Q: What surface of the target does the binder cover? The target is 1-(5-phosphoribosyl)-5-[(5-phosphoribosylamino)methylideneamino] imidazole-4-carboxamide isomerase from the Bacteroidota/Chlorobiota group, and the design is a 63-residue minibinder.

Target sequence: MLLIIPSLELKGGICARSIKGIAGDKYSPDPVEIAKLWRMENAKALHITDIDGAQKGYPVHLDVVRSIVSKIDIPVELGGGIRTLKDAENAISSGVYRITIGTVFIDDPEEAQKILDKFGESKVTLGINAKNFHVQIKGGEEDSCITPLSTVINAQECGFKRAIYTDVIEDEMGRRPRFDAIKLLAERSKMHLTISGGIRGLDDLLKLQEYEPLGIDSVIIGRALYENKFSCQNLWRVCEVGNFPYTAKV

Starting binder: MTDEEFEKILKEAYEIALEAIKKYKAFEGWTPEEAFKDVIEGLIFSTDDEELIERLKKVLERL

The predicted pose of the binder on its target:
């Protein structure tokens, strides 16, 4: 069954995305309050992206991450700007359950290996941000022209056991996930996969659930949750059957 | 699309493949043929042109 993971993107010390349709005039960019909201809606894990960190090449918002971890009782994942073993040590010390590294695997695989060896495959996930099936690195500033598939296969050979595949769809409304690419990635990689990007509603989740035997066990959702495209009760009810990857698959 | 247009696409894909294995340490051990296959797969998943997709798949079958 799919684990549903809300996305929380940090930029300038606040949540970069606005929540629509919260009752009354209460709207807060405060990341701690947003994390609490998702926990109250029954989230079982949270994915934090340090947007400034991804751009600058080192974690920028670990103070905010520590505040979130201190206030909620679910595992927190962190990605964005983790380019060195020291960056990874600093990120783990914030209390996150696991970290995501991407750029460093492409640019400096020896350093990526040090991070993986130090913390283990249960704590270090490969992050793949793809646009047009090309891996994007350095916070989206460089197109590697290498596919997500070849990247995941190489990472598996290095000892990674989980990848987050994010389809980066700039400024597009209503695009569906490219399920043929997702299926290929799942079939060929033999990894645990978390899917991100382009999830619009229940139909997309049901489609992804068909791929669970291939290793797709979790999904990160951002825009659709923040824009209230789902009923949260319906969402978690459909996907809430029993398989919590961080407890069962780690 | 013409055969000439398709051959240009393949030539450009091969040039991209050679550049990628030179640039990124994660892929230093790859042969040019392995890198070319990767670029061809990338093209298949980056276009909606059904004729182009079909022709690219035939190239992959021969690799």

A: It covers a patch of helices, strands and loops. One part includes target Ile106, Glu142 and the loop from Ser144 to Thr147; another includes Phe133, Arg178 and Leu184. Residues numbered above 100 always belong to the target, and the rest to the binder. All structures and binding outcomes here are computed predictions, not measurements.

Q: What does p.Lys23Leu do?

A: It underperforms the starting design in silico. Lys23, in the binder's first helix, forms a salt bridge with target Glu142. Leucine has no charge to pair with that carboxylate and finds no lasting contact of its own, which probably explains the loss.

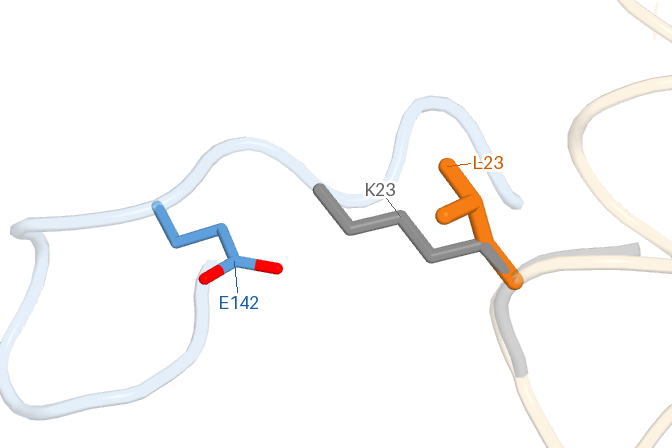
The p.Lys23Leu site beside target Glu142, with the old side chain gray, the new one orange and the target blue. Throughout, dashed lines are the polar contacts of just the one model drawn; the description keeps to bonds found in a majority of the models.

Q: And p.Tyr24Phe/p.Phe27Met?

A: This variant is expected to be a weaker binder. Tyr24, in a binder loop, lies against target Ile106, Ile137, Ser144 and Ile146 and hydrogen-bonds to Glu142. Phenylalanine keeps much of the packing but, lacking the hydroxyl, loses that bond. Phe27 touches Ile106, Ile146, Ser150, Thr151 and Asn154, whereas methionine reaches only Ile146. Either mutation could be responsible.

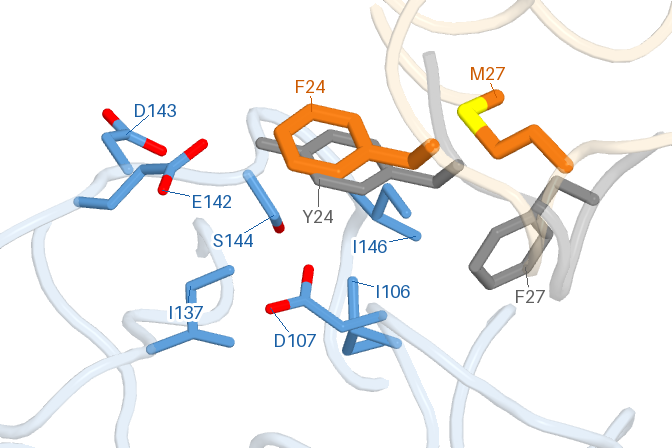
The p.Tyr24Phe/p.Phe27Met mutations, with target Ile106, Ile137, Glu142 and Ile146.

Q: How does p.Tyr24Phe/p.Phe45Leu fare?

A: It underperforms by a wide margin in silico. Phe45, in the second helix, normally rests against target Phe133, Arg178, Asp180, Ala181 and Leu184. The variant cannot be placed reliably, so its contacts are unknown. Losing that ring and the Tyr24 hydroxyl may loosen both parts of the interface at once.

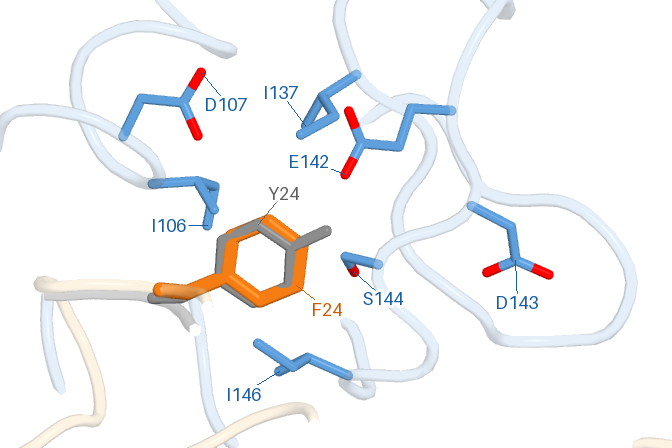
The p.Tyr24Phe site among target Ile106, Glu142, Ser144 and Ile146.

Q: What about p.Tyr24Ser/p.Thr47Gln?

A: A weaker binder is expected. The small serine only grazes target Ile106 and Ile146, and neighboring Lys23 loses its salt bridge to Glu142. Position 47 just brushes Arg178 with either side chain. The missing ring seems the likelier cause, though the mutations are not separated.

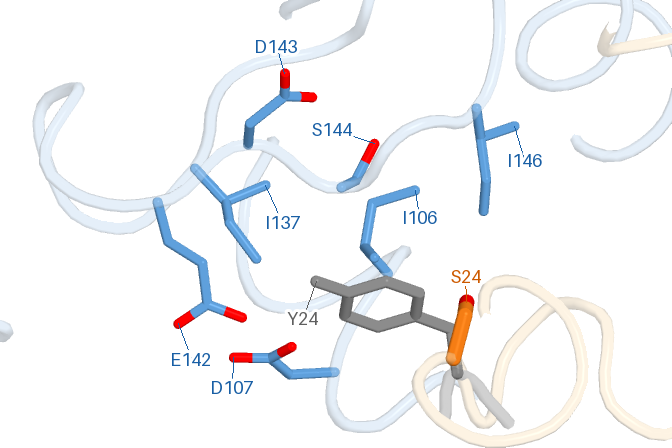
The p.Tyr24Ser site, with target Ile106, Glu142 and Ile146.

Q: What happens with p.Ala26Asp/p.Phe27Met?

A: It heavily underperforms in silico, and no dependable bound arrangement emerges. In the incumbent, still the starting design, Ala26 sits against target Ile106 while its backbone hydrogen-bonds to Asn154. Aspartate would put a charge beside that hydrophobic side chain, perhaps compounding the loss of the Phe27 ring.

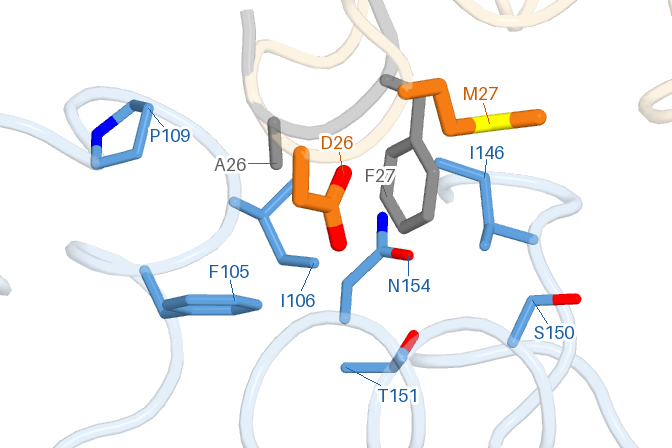
The p.Ala26Asp/p.Phe27Met variant laid onto the earlier design's pose, with target Ile106, Ile146 and Asn154.

Q: And p.Asp38Asn/p.Thr47Asp?

A: This pair is expected to bind more weakly. Asp38, in the second helix, hydrogen-bonds to target Thr147 and Ser150 and to the Thr147 backbone. Asparagine keeps those bonds and adds contacts with Ile146 and the Cys145 backbone. Position 47 loses its faint touch on Arg178, and binder Trp30 leaves Asn154, but the contacts do not clearly explain the result.

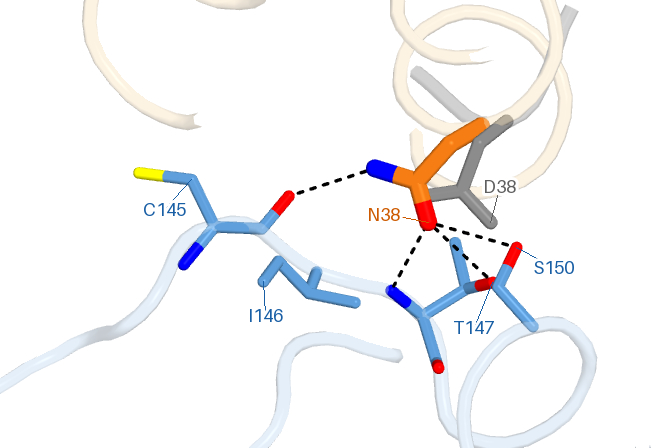
The p.Asp38Asn site, with target Cys145, Ile146, Thr147 and Ser150.

Q: What does p.Phe45Tyr do?

A: It is about level with the incumbent in silico. Tyrosine keeps the packing against target Phe133, Asp180, Ala181 and Leu184, and the backbone hydrogen bond to Arg178, though it no longer leans on that arginine. The hydroxyl appears tolerated without adding anything, and the mutation is not kept.

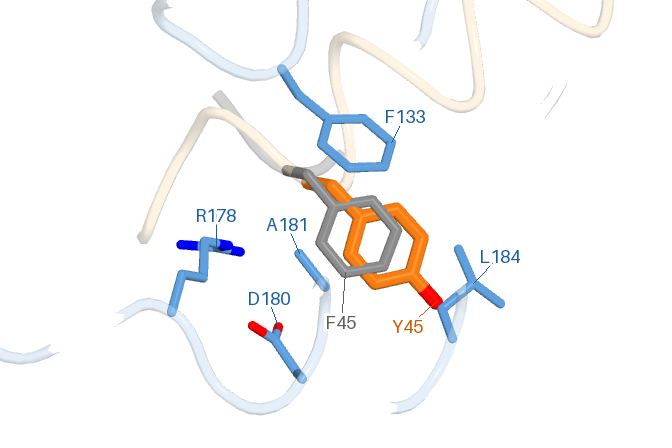
The p.Phe45Tyr site, with target Phe133, Arg178 and Leu184.

Q: And p.Phe45Ile?

A: Expected binding is essentially unchanged, so the starting design stays. Isoleucine gives up packing with target Arg178 and Asp180 but retains Phe133, Ala181, Leu184 and the backbone bond. This suggests that covering the hydrophobic patch does not strictly require an aromatic ring.

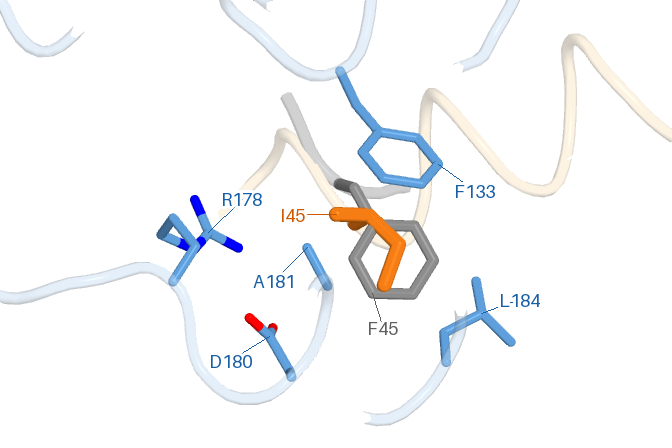
The p.Phe45Ile site, with target Phe133, Ala181 and Leu184.

Q: How does p.Glu41Leu fare?

A: It outperforms the starting design in silico and becomes the incumbent. Glu41, in the second helix, forms a salt bridge with target Arg188; leucine instead nestles against Phe133, Leu149 and Leu184. Burying these nonpolar side chains is plausibly worth more than an ion pair competing with water. Binder Trp30 loses its Asn154 contact here too, so that contact seems dispensable.

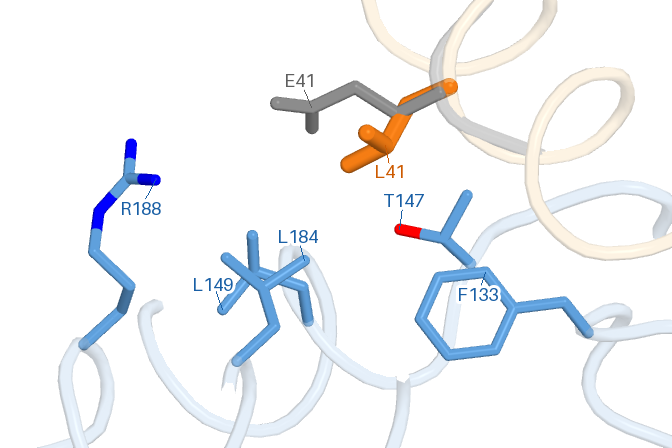
The p.Glu41Leu site, with target Phe133, Leu149, Leu184 and Arg188.

Q: What about p.Ala26Trp/p.Phe27Leu/p.Leu41Asp?

A: It is expected to be a much weaker binder, and its position on the target is uncertain. Tryptophan may crowd the spot where Ala26 meets target Ile106, leucine removes the ring lying on Ile146 and Ser150, and aspartate brings charge to the hydrophobic patch under Leu41. Their separate effects are unknown.

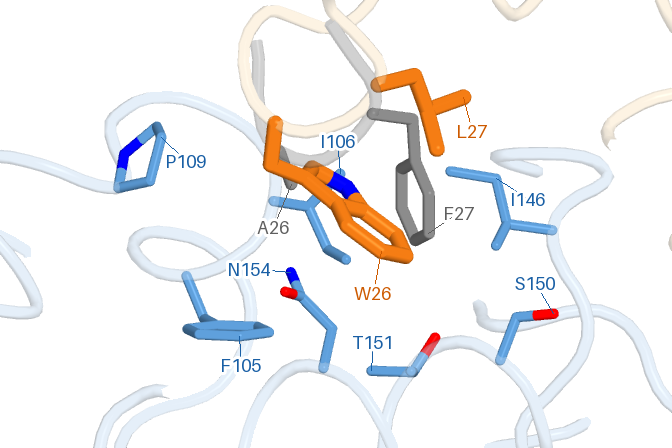
The p.Ala26Trp/p.Phe27Leu mutations, with target Ile106, Pro109, Ile146 and Ser150.

Q: And p.Tyr24Asn/p.Asp38Phe/p.Phe45Met?

A: In silico it underperforms severely, leaving no trustworthy complex to inspect. Asparagine lacks the broad packing face of Tyr24, phenylalanine cannot reproduce the side-chain hydrogen bonds from Asp38 to target Thr147 and Ser150, and a flexible methionine replaces the ring beside Phe133. Any of these could contribute.

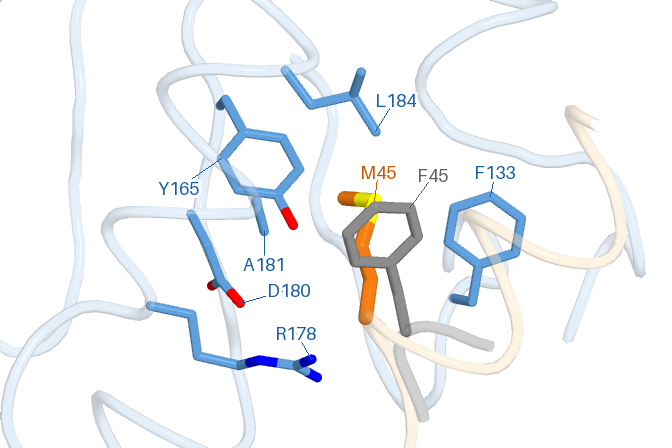
The p.Phe45Met site, with target Phe133, Tyr165, Arg178 and Leu184.

Q: What does p.Phe45Tyr do now that Leu41 is present?

A: It roughly ties the incumbent in silico and is not carried forward. Tyrosine makes the same contacts as phenylalanine. Target Arg178 gains a backbone hydrogen bond with binder Thr47 and a salt bridge with Asp48, while Leu41 loses touch with Phe133. These shifts may offset each other or simply matter little.

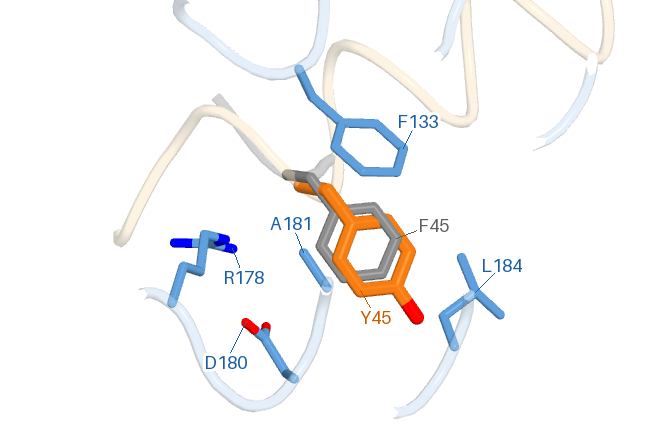
The p.Phe45Tyr site, with target Phe133, Arg178, Asp180 and Leu184.

Q: What happens with p.Lys23Gly/p.Lys25Thr/p.Asp38Glu?

A: Far weaker binding is expected, and the binder has no reliable placement. Glycine removes the charge paired with target Glu142 and may destabilize the first helix. Threonine replaces a lysine resting on Pro109. Glutamate keeps the charge of Asp38 but may be too long for its bonds to Thr147 and Ser150. No single mutation can be blamed.

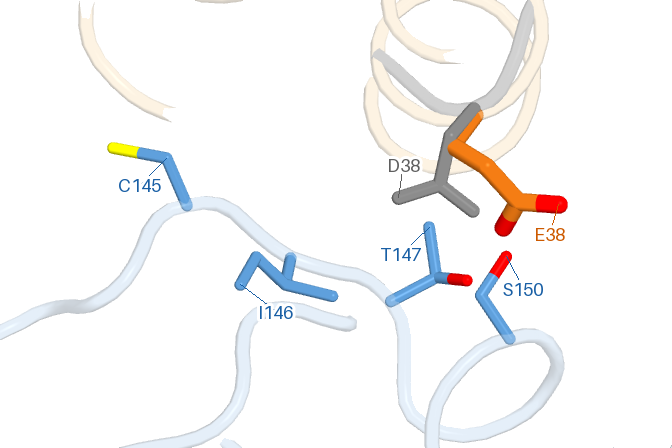
The p.Asp38Glu site laid onto the earlier design's pose, with target Cys145, Thr147 and Ser150.

Q: And p.Ala17Gly/p.Phe45Tyr/p.Lys57Glu?

A: This variant outperforms the incumbent in silico, and all three mutations are carried forward. Positions 17 and 57, in the first and third helices, have no persistent target contact before or after, and Tyr45 keeps the contacts of Phe45. The interface does not explain the gain. Since p.Phe45Tyr alone is neutral, the other mutations or the combination presumably matter.

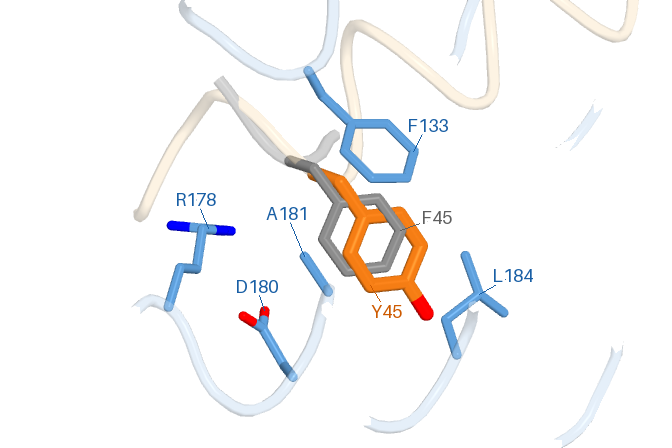
The p.Phe45Tyr site, with target Phe133, Asp180, Ala181 and Leu184.

Q: How does p.Tyr24Phe/p.Tyr45Leu fare?

A: It is expected to be a far weaker binder than the incumbent. Phe24 still lies against target Ile106, Ile137, Ser144 and Ile146 but loses its packing and hydrogen bond with Glu142. Leu45 keeps the hydrophobic contacts and backbone bond but loses Asp180. These changes look modest for so large a drop, although the same residue pair also fares badly in the starting background.

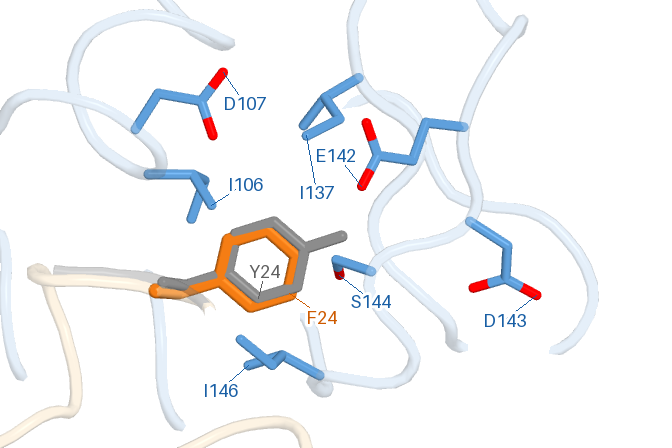
The p.Tyr24Phe site, with target Ile106, Ile137, Glu142 and Ile146.

Q: What about p.Ala20Ile/p.Glu28Ser?

A: It is expected to be a stronger binder and becomes the incumbent. Ala20, in the first helix, touches target Ile146; the larger isoleucine also reaches Cys145. Loop position 28 makes no stable contact either way. Nearby, Ala26 gains Pro109 and Phe27 loses Ile106. Fuller hydrophobic coverage of the target loop is a plausible cause, but serine may contribute too.

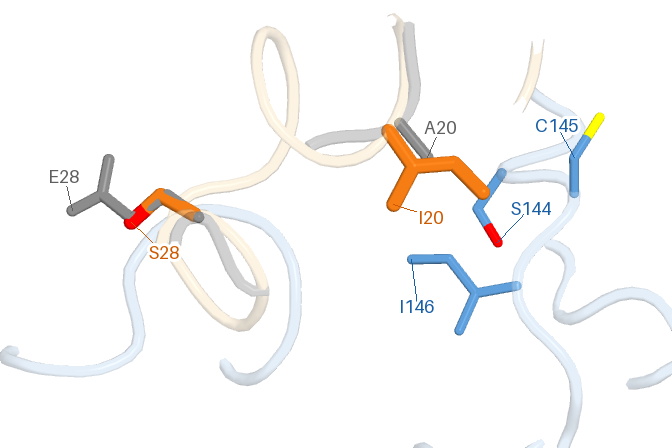
The p.Ala20Ile/p.Glu28Ser mutations, with target Ser144, Cys145 and Ile146.

Q: Which design is best overall?

A: The one carrying p.Ala17Gly/p.Ala20Ile/p.Glu28Ser/p.Glu41Leu/p.Phe45Tyr/p.Lys57Glu. It far outperforms the start in silico, and its interface is predicted with confidence.

Final binder: MTDEEFEKILKEAYEIGLEIIKKYKAFSGWTPEEAFKDVILGLIYSTDDEELIERLEKVLERL

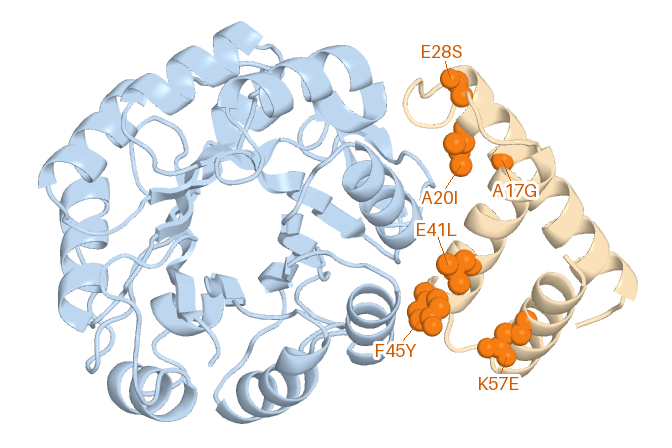
The whole final complex, with the target pale blue, the binder pale orange and side chains that differ from the start as orange spheres.

Q: What does this target want from a binder?

A: The predictions favor hydrophobic coverage of two patches, supported by specific polar contacts. Around target Ile106 and Ile146, they favor tyrosine at 24, with its hydroxyl available to Glu142, a positive lysine at 23, a small alanine at 26 and phenylalanine at 27. Isoleucine at 20 extends the packing to Cys145. Around target Phe133, Leu149 and Leu184, they favor leucine over glutamate at 41, the only gain traced to a single mutation, and a bulky hydrophobic side chain at 45. Phenylalanine and tyrosine serve about equally there, as does isoleucine in the starting design. Aspartate at 38 supplies the hydrogen bonds to Thr147 and Ser150.

The predictions disfavor removing the charge at 23, replacing Tyr24, Phe27 or Asp38, putting bulk or charge at 26, placing an acid at 41, and pairing Phe24 with Leu45. Apart from positions 23 and 41, those cautions rest on combined mutations, so they are less certain for any one residue.